The target was an ASCH domain-containing protein from Eubacteriales.

Target sequence: MDGLIIKKKWLDLIVNGKKTIEIRGSDTKKEGEKIYLLESGTHKIVATAVISATYPISCSDWSEEREEHCVDISYSDLKKRYKTPYAWVLSDVTPIKDIWYYKHPQGAVIWVKNVEVVNKN

Starting antibody Fv, numbered sequentially along each chain: VH: QVQLPESGPRLVKPSETLSLTCSVSGEYFSDPSDRWTWIRQHPGKGLEWIGNIFITGSAYYSPSLKTRLTISIDTSKNQFYLRLNSATAADTAVYYCARSSYIDVDGKIFRIGADVWGQGTTVTVSS VL: DIVMTQSPLSLPVTPGEPASISCRSSQSLLYDEGYSILDWYLQKPGQSPQLLIYLASNRASGVPDRFSGSGSGTYFTLKISRVEAEDVGVYYCMQTRKRYPTFGQGTKVEIK

Here is the predicted structure of the unmutated complex.
């Protein structure tokens, strides 16, 4: 099962249900697949989720969906980062109650393929 | 050959739950990217996408119906289901199940809205 | 939501003559260079819809070559080079590029 790397700031909002749209610079082919949500920098496996939809996010979408993506920058600033920003809708977010860790592959920044779980109590 | 017969009660009273079954034959659920889809058509009007489910059990809903709509799947029975709570006359329609897949064109993968359709079942919401 | 607008809504035709239906989207449906995520469906009288065209211009399996799709981005056309009696029904465009799939209103094609 693959894992998506997310900074703690955003991951906390996803796990508490406030953030349902993750913003990325590209599309993904992983719609419908169950994935791990991985905390950047700590090697923690925090939750599972499914990407239930992906689409390019427009200026009007950005304004209208602000409460879902939780990102506090203008659309013009977003476009400075990404030529085509994408919304990835996260559904069925299920927190992992135990403390789980994964083996972080060198150079992984977005995806970890076939997450290797290394449990520590 | 894939077939998607819909079944369920054809008459539903207002405030009750509309419940439908799509029985998938000719193929088993296997591709996690396939969207098992419900689409409806109001009398004398066009088509409306209402939601889909993946084999993982994760569902995605039309925003106009999200608060009343549940789509579920049973892979052991090769079926997926529609429940629409608090039915009103506005829910009177022909209901279709469909498969929404990806297609490979020149080594690239693209979405198709619905490549297989059921025959449709008419549901009337009336007192 | 992305709005899909078809024209005309009603199209009386004479068998053997060409027919053309347009579909316009309120936002671009481009996914990649030269590809737009736009489908066409035909619903014949008393039947469920069936896929005719995907990616704006590709015919689905078993669809006769008198049907062709063209267009990109926000404007698309379905053409029937020589209409046959079996081509009557309602034609729908559909997009799956954006957050929620949406259909055009439909174009009813019927024999004069």
């Amino acid at each position: 099962m693959d894992g998506l790397i997310i900074k703690k700031k955003w991951l906390d909002l996803i796990v508490n249900g406030k953030k349902t749209i993750e913003i990325r610079g590209s599309d993904t082919k992983k719609e419908g697949e169950k994935i791990y949500l991985l905390e950047s920098g700590t090697h923690k496996i925090v939750a599972t989720a499914v990407i239930s939809a992906t689409y390019p996010i427009s200026c009007s979408d950005w304004s209208e969906e602000r409460e879902e993506h939780c990102v506090d920058i203008s659309y013009s600033d977003l476009k400075k980062r990404y030529k085509t920003p994408y919304a990835w809708v996260l559904s069925d977010v299920t927190p992992i109650k135990d403390i789980w860790y994964y083996k972080h592959p060198q150079g992984a920044v977005i995806w970890v393929k076939n997450v290797e779980v290394v449990n520590k109590n | 050959q894939v077939q998607l017969p819909e079944s369920g009660p054809r008459l539903v009273k207002p405030s009750e739950t509309l419940s439908l079954t799509c029985s998938v034959s000719g193929e088993y659920f296997s591709d996690p990217s396939d969207r098992w889809t419900w689409i409806r058509q109001h009398p004398g009007k066009g088509l409306e996408w209402i939601g889909n489910i993946f084999i993982t059990g994760s569902a995605y809903y039309s925003p106009s119906l999200k608060t009343r709509l549940t789509i579920s799947i049973d892979t052991s029975k090769n079926q997926f289901y529609l429940r629409l709570n608090s039915a009103t006359a506005a829910d009177t329609a022909v209901y279709y199940c469909a498969r929404s897949s990806y297609i490979d064109v020149d080594g690239k993968i693209f979405r198709i809205g619905a490549d297989v359709w059921g025959q449709g079942t008419t549901v009337t919401v009336s007192s | 939501d992305i709005v899909m607008t078809q024209s005309p809504l009603s199209l009386p035709v004479t068998p053997g003559e060409p027919a053309s239906i347009s579909c316009r989207s309120s936002q671009s449906l481009l996914y990649d260079e030269g590809y737009s995520i736009l489908d066409w469906y035909l619903q014949k009288p008393g039947q469920s819809p069936q896929l005719l065209i995907y990616l704006a211009s590709n015919r689905a399996s078993g669809v006769p070559d008198r049907f062709s799709g063209s267009g990109s981005g926000t404007y698309f056309t379905l053409k029937i080079s020589r209409v046959e009696a079996e081509d009557v029904g309602v034609y729908y465009c559909m997009q799956t590029r954006k957050r929620y799939p949406t259909f055009g209103q439909g174009t009813k094609v019927e024999i004069k």

All structures and binding effects described here were computed, and none was measured.

## Candidate 1: VH Y102R

VH Y102, in CDR-H3, formed a hydrogen bond with target E31. The predicted effect of replacing it with arginine was favorable, and this candidate became the parent sequence.

The arginine hydrogen-bonded to the backbone of target K29, and a long, positive side chain probably suited a loop bearing acidic residues. VH I109 also gained packing against target K29, and VH R35 a hydrogen bond to the target S52 backbone. Hydrogen bonds to target T54 and Y86 were lost, so the benefit may have reflected a wider resettling.

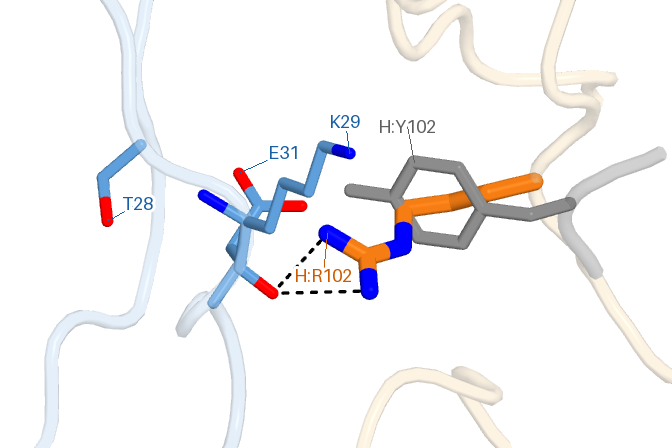
VH Y102R beside target T28, K29 and E31, with the old side chain gray, the new one orange and the target's residues blue. Each close-up shows one of several predicted models, with close polar atoms joined by dashes; only those that persist from model to model count as bonds in the text.

## Candidate 2: VH I109L

VH I109, in CDR-H3, rested against target K29. With leucine there, the modelled complex appeared about as stable as before, and the parent sequence was kept. Leucine made the same contact, suggesting that either isomer could cover the lysine's hydrocarbon stem.

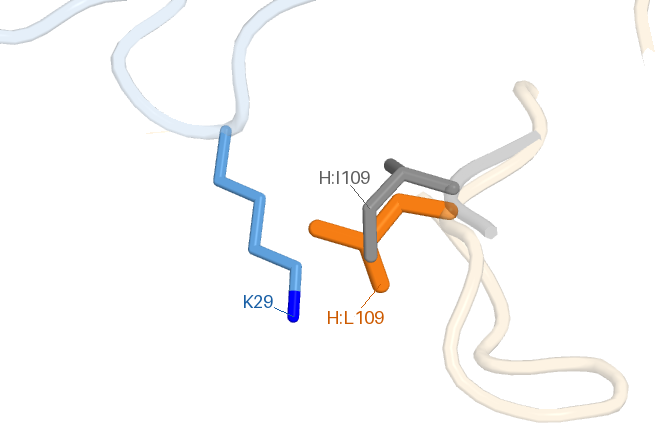
VH I109L beside target K29.

## Candidate 3: VH F54Q, VH G57F and VL K98E

In CDR-H2, VH F54 lay against target G32 and S52, while VH G57 grazed target D92. VL K98, in CDR-L3, formed a salt bridge with target D61. The triple variant was expected to bind far less avidly than the parent sequence and was dropped.

No reliable pose emerged. Lost nonpolar packing, bulk in place of glycine and a negative charge facing target D61 were all possible causes, but they could not be separated.

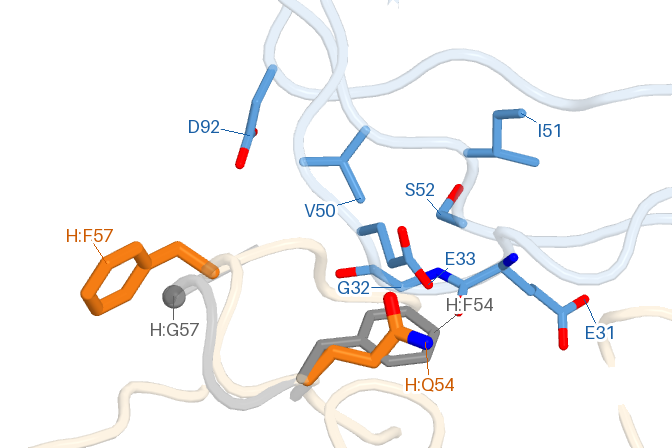
VH F54Q and G57F laid onto the earlier design's pose, with target E31, G32, E33, V50, I51, S52 and D92.

## Candidate 4: VH T56V

VH T56, in CDR-H2, hydrogen-bonded to the backbone of target G32 and leaned on target E33. With valine there, predicted association was favored over the parent sequence, and the edit was carried forward.

Valine gave up both contacts and packed against target V50. Swapping a hydroxyl for a methyl preserved the branched shape, and the nonpolar contact was apparently worth more than the hydrogen bond.

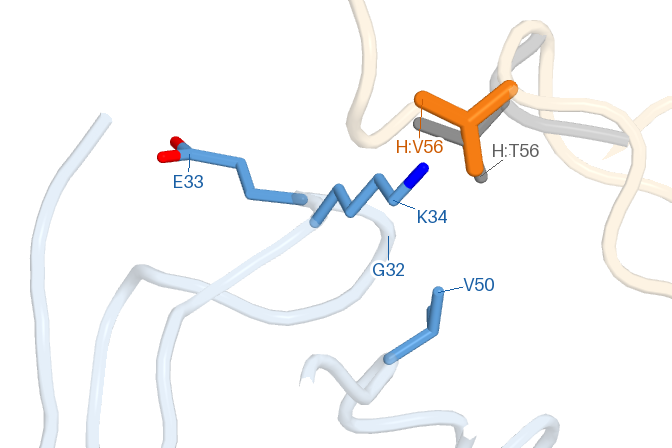
VH T56V beside target G32, E33, K34 and V50.

## Candidate 5: VH R35S, VH I109G and VL R97Y

VH R35, in CDR-H1, made a salt bridge to target E31 and a hydrogen bond to the target S52 backbone. VH I109 covered target K29. VL R97, in CDR-L3, packed against target P56 and hydrogen-bonded to its backbone. The modelled interface was less stable after these edits, and the parent sequence stood.

The serine made no lasting contact, and the glycine only brushed target D27 and K29. The tyrosine kept both interactions with target P56 and added packing on target Y55. Elsewhere, some contacts formed around target K29 and E31, but several hydrogen bonds disappeared. The two shortened VH side chains seemed the likelier cause, although neither edit was tested alone.

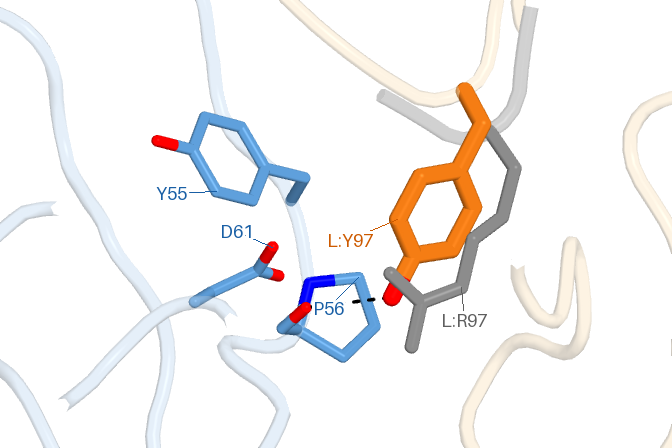
VL R97Y beside target Y55, P56 and D61.

## Candidate 6: VH F54L

VH F54 sat against target G32 and S52. The computed effect of leucine on binding was roughly neutral, leaving the parent sequence unchanged.

Leucine touched the same two residues, so an aromatic ring seemed unnecessary. Packing increased around target E31 and G32, perhaps offsetting lost contacts with target T54 and P56.

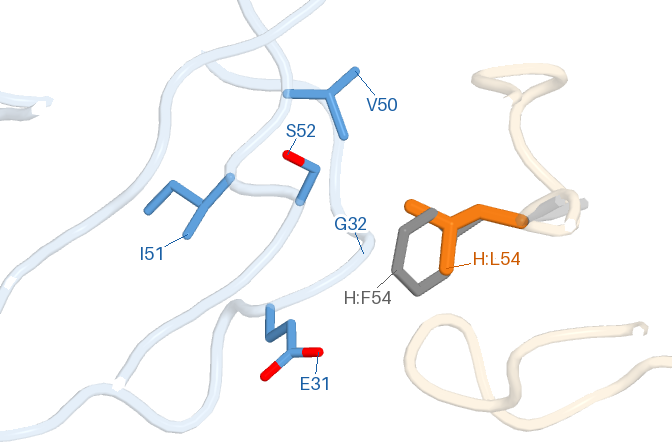
VH F54L beside target E31, G32, V50, I51 and S52.

## Candidate 7: VH R102Y, VH G107D and VL Y31I

VH R102 hydrogen-bonded to the target K29 backbone, and VH G107, also in CDR-H3, just reached that lysine. VL Y31, in CDR-L1, packed against target D27, Y55, P56 and Y86 and hydrogen-bonded to target D27 and T54. The predicted effect on binding was strongly unfavorable, and the edits were discarded.

The variant could not be placed with confidence. It reversed an earlier gain, added an acid near an already acidic loop and removed a broadly engaged ring. Any of these could have contributed.

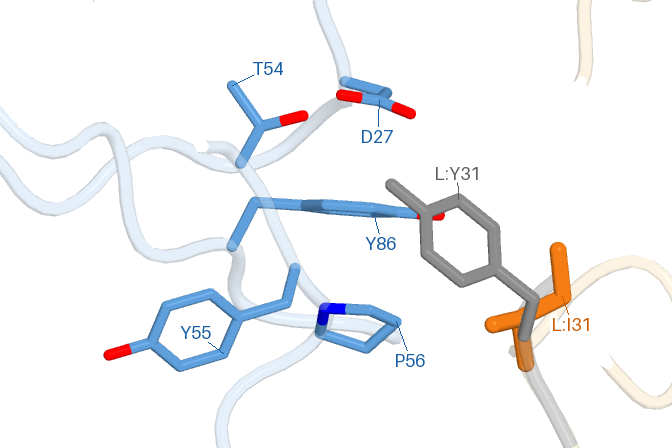
VL Y31I laid onto the earlier design's pose, with target D27, T54, Y55, P56 and Y86.

## Candidate 8: VH F54S

This edit replaced the CDR-H2 ring covering target G32 and S52 with serine. The computed complex appeared far less stable than that of the parent sequence, which was retained.

No dependable pose was found. Since leucine had been tolerated, serine was probably too small or too polar to fill the site.

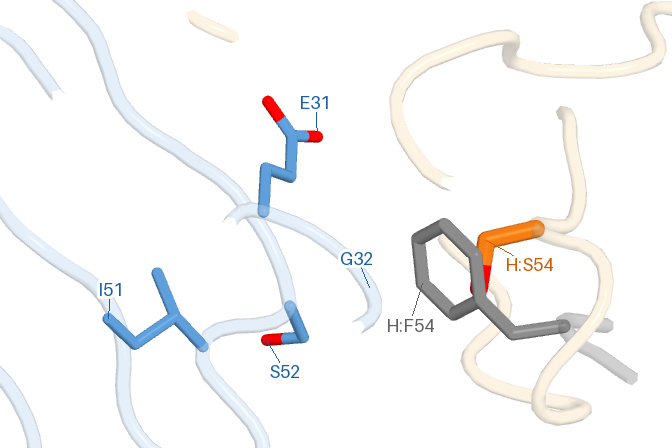
VH F54S beside target E31, G32, I51 and S52.

## Candidate 9: VH F54H

Histidine offered a different ring in place of the phenylalanine against target G32 and S52. This binder was predicted to bind much less avidly than the parent sequence and was set aside.

Its placement was also uncertain. Histidine retained much of the bulk but was more polar, suggesting that the site needed hydrophobic character and that a ring alone was insufficient.

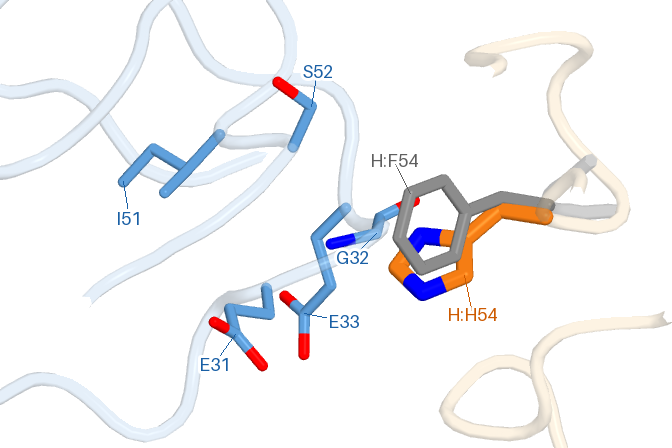
VH F54H laid onto the earlier design's pose, with target E31, G32, E33, I51 and S52.

## Candidate 10: VH R35Q, VH R102W and VL R97Y

VH R35 engaged target E31 and S52, VH R102 the target K29 backbone, and VL R97 target P56. With all three replaced, predicted association was heavily disfavored relative to the parent sequence, which stayed in place.

The model gave no trustworthy pose. VL R97Y had been compatible with a bound pose in candidate 5, so suspicion fell more on losing two positive charges near target E31, though no single edit could be blamed.

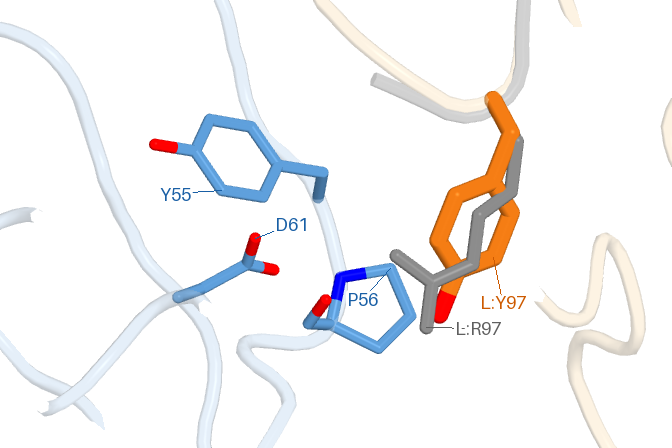
VL R97Y laid onto the earlier design's pose, with target Y55, P56 and D61.

## Candidate 11: VL K98R

VL K98 lay against target D61 and formed a salt bridge with it. With arginine, the modelled interface was about as stable as before, and the edit was not adopted.

Arginine kept those contacts and added salt bridges to target E64 and E65. These brought no clear gain, perhaps because exposed ion pairs compete with water.

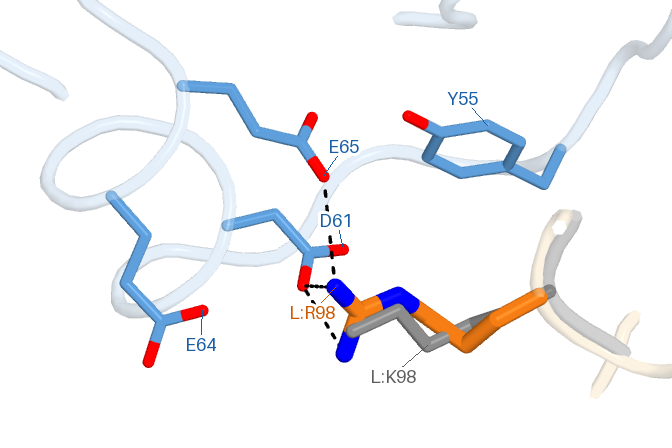
VL K98R beside target Y55, D61, E64 and E65.

## Candidate 12: VL R99P

VL R99, in CDR-L3, packed against target Y55 and formed salt bridges with target E65 and E68. The predicted effect of proline was about neutral, so the parent sequence remained.

Proline lost both salt bridges but packed against target A53 and Y55. Either the bridges contributed little, or the new packing and a stiffer loop compensated.

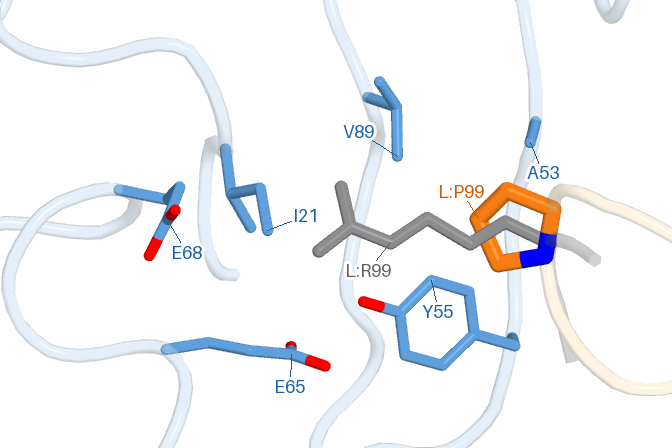
VL R99P beside target I21, A53, Y55, E65, E68 and V89.

## Candidate 13: VH S58T, VH Y60A and VL Y31W

In CDR-H2, VH S58 touched target V50 and hydrogen-bonded to target D92, while VH Y60 lay against target S52 and V89. VL Y31 contacted target D27, T54, Y55, P56 and Y86. Together the edits had a favorable computed effect on binding, and this candidate became the parent sequence.

Threonine kept the serine's contacts and added packing on target D92, whereas alanine made no persistent contact. Tryptophan packed across target T54, Y55, P56 and Y86 without the tyrosine's hydrogen bonds. VH R111 lost its links to target E31 and T54. The larger ring and extra methyl may have outweighed these losses, but no edit could be credited individually.

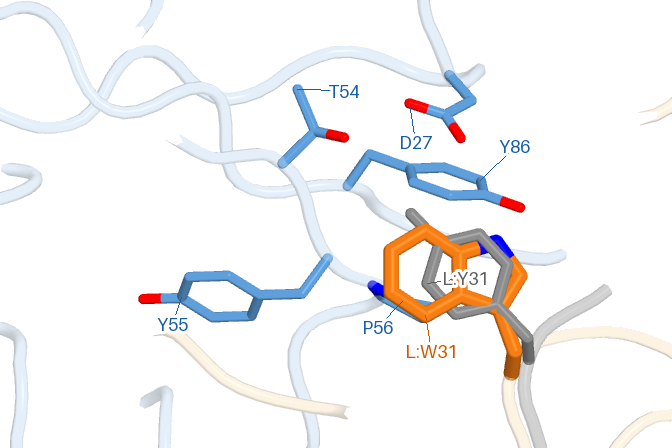
VL Y31W beside target D27, T54, Y55, P56 and Y86.

## Candidate 14: VH R35K

VH R35 paired with target E31 and hydrogen-bonded to the target S52 backbone. Carrying lysine, the predicted complex appeared about as stable as that of the parent sequence, which was kept.

Lysine preserved the salt bridge without the hydrogen bond, while VH F54 and VH R111 picked up contacts with target E31. Positive charge probably mattered more than which residue supplied it.

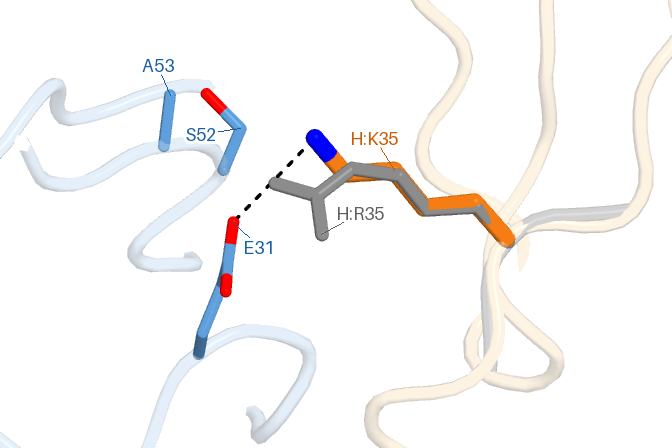
VH R35K beside target E31, S52 and A53.

## The final design

Candidate 13 was the best overall, carrying VH Y102R, T56V, S58T and Y60A with VL Y31W. It was predicted to bind far better than the starting design, with a confidently modelled interface in which VH R102 formed a salt bridge with target E31.

Final sequence: VH: QVQLPESGPRLVKPSETLSLTCSVSGEYFSDPSDRWTWIRQHPGKGLEWIGNIFIVGTAAYSPSLKTRLTISIDTSKNQFYLRLNSATAADTAVYYCARSSRIDVDGKIFRIGADVWGQGTTVTVSS VL: DIVMTQSPLSLPVTPGEPASISCRSSQSLLWDEGYSILDWYLQKPGQSPQLLIYLASNRASGVPDRFSGSGSGTYFTLKISRVEAEDVGVYYCMQTRKRYPTFGQGTKVEIK

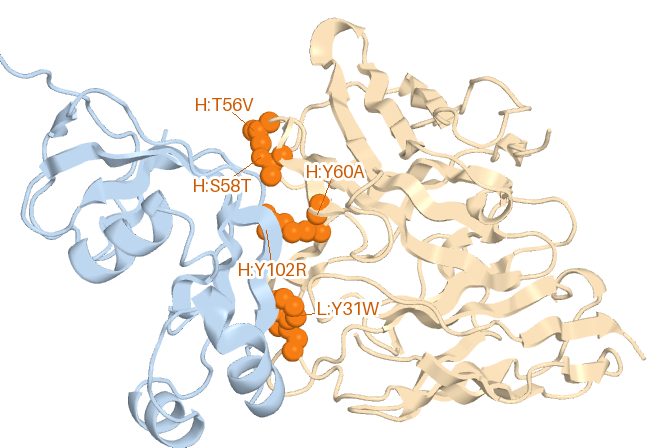
The whole final complex, with the target pale blue, the binder pale orange and side chains that differ from the start as orange spheres.

## What the predictions favored

Around target K29 and E31, the predictions favored positive side chains: arginine at VH 102 and arginine or lysine at VH 35, supported by isoleucine or leucine at VH 109. Along target G32, V50 and S52, they favored phenylalanine or leucine at VH 54 and valine at VH 56. The best combination also placed threonine at VH 58 against target D92 and a large aromatic at VL 31 across target T54, Y55, P56 and Y86, and it did without the ring at VH 60.

In CDR-L3, VL R97 held target P56, and either lysine or arginine at VL 98 served target D61. Adding salt bridges at VL 98 or trading them for packing at VL 99 made little predicted difference.

The clearest thing to avoid was a small or polar residue at VH 54. Removing positive charge near target E31, introducing acids near the target's acidic residues and shrinking VL 31 also looked risky, though each was tested only alongside other edits.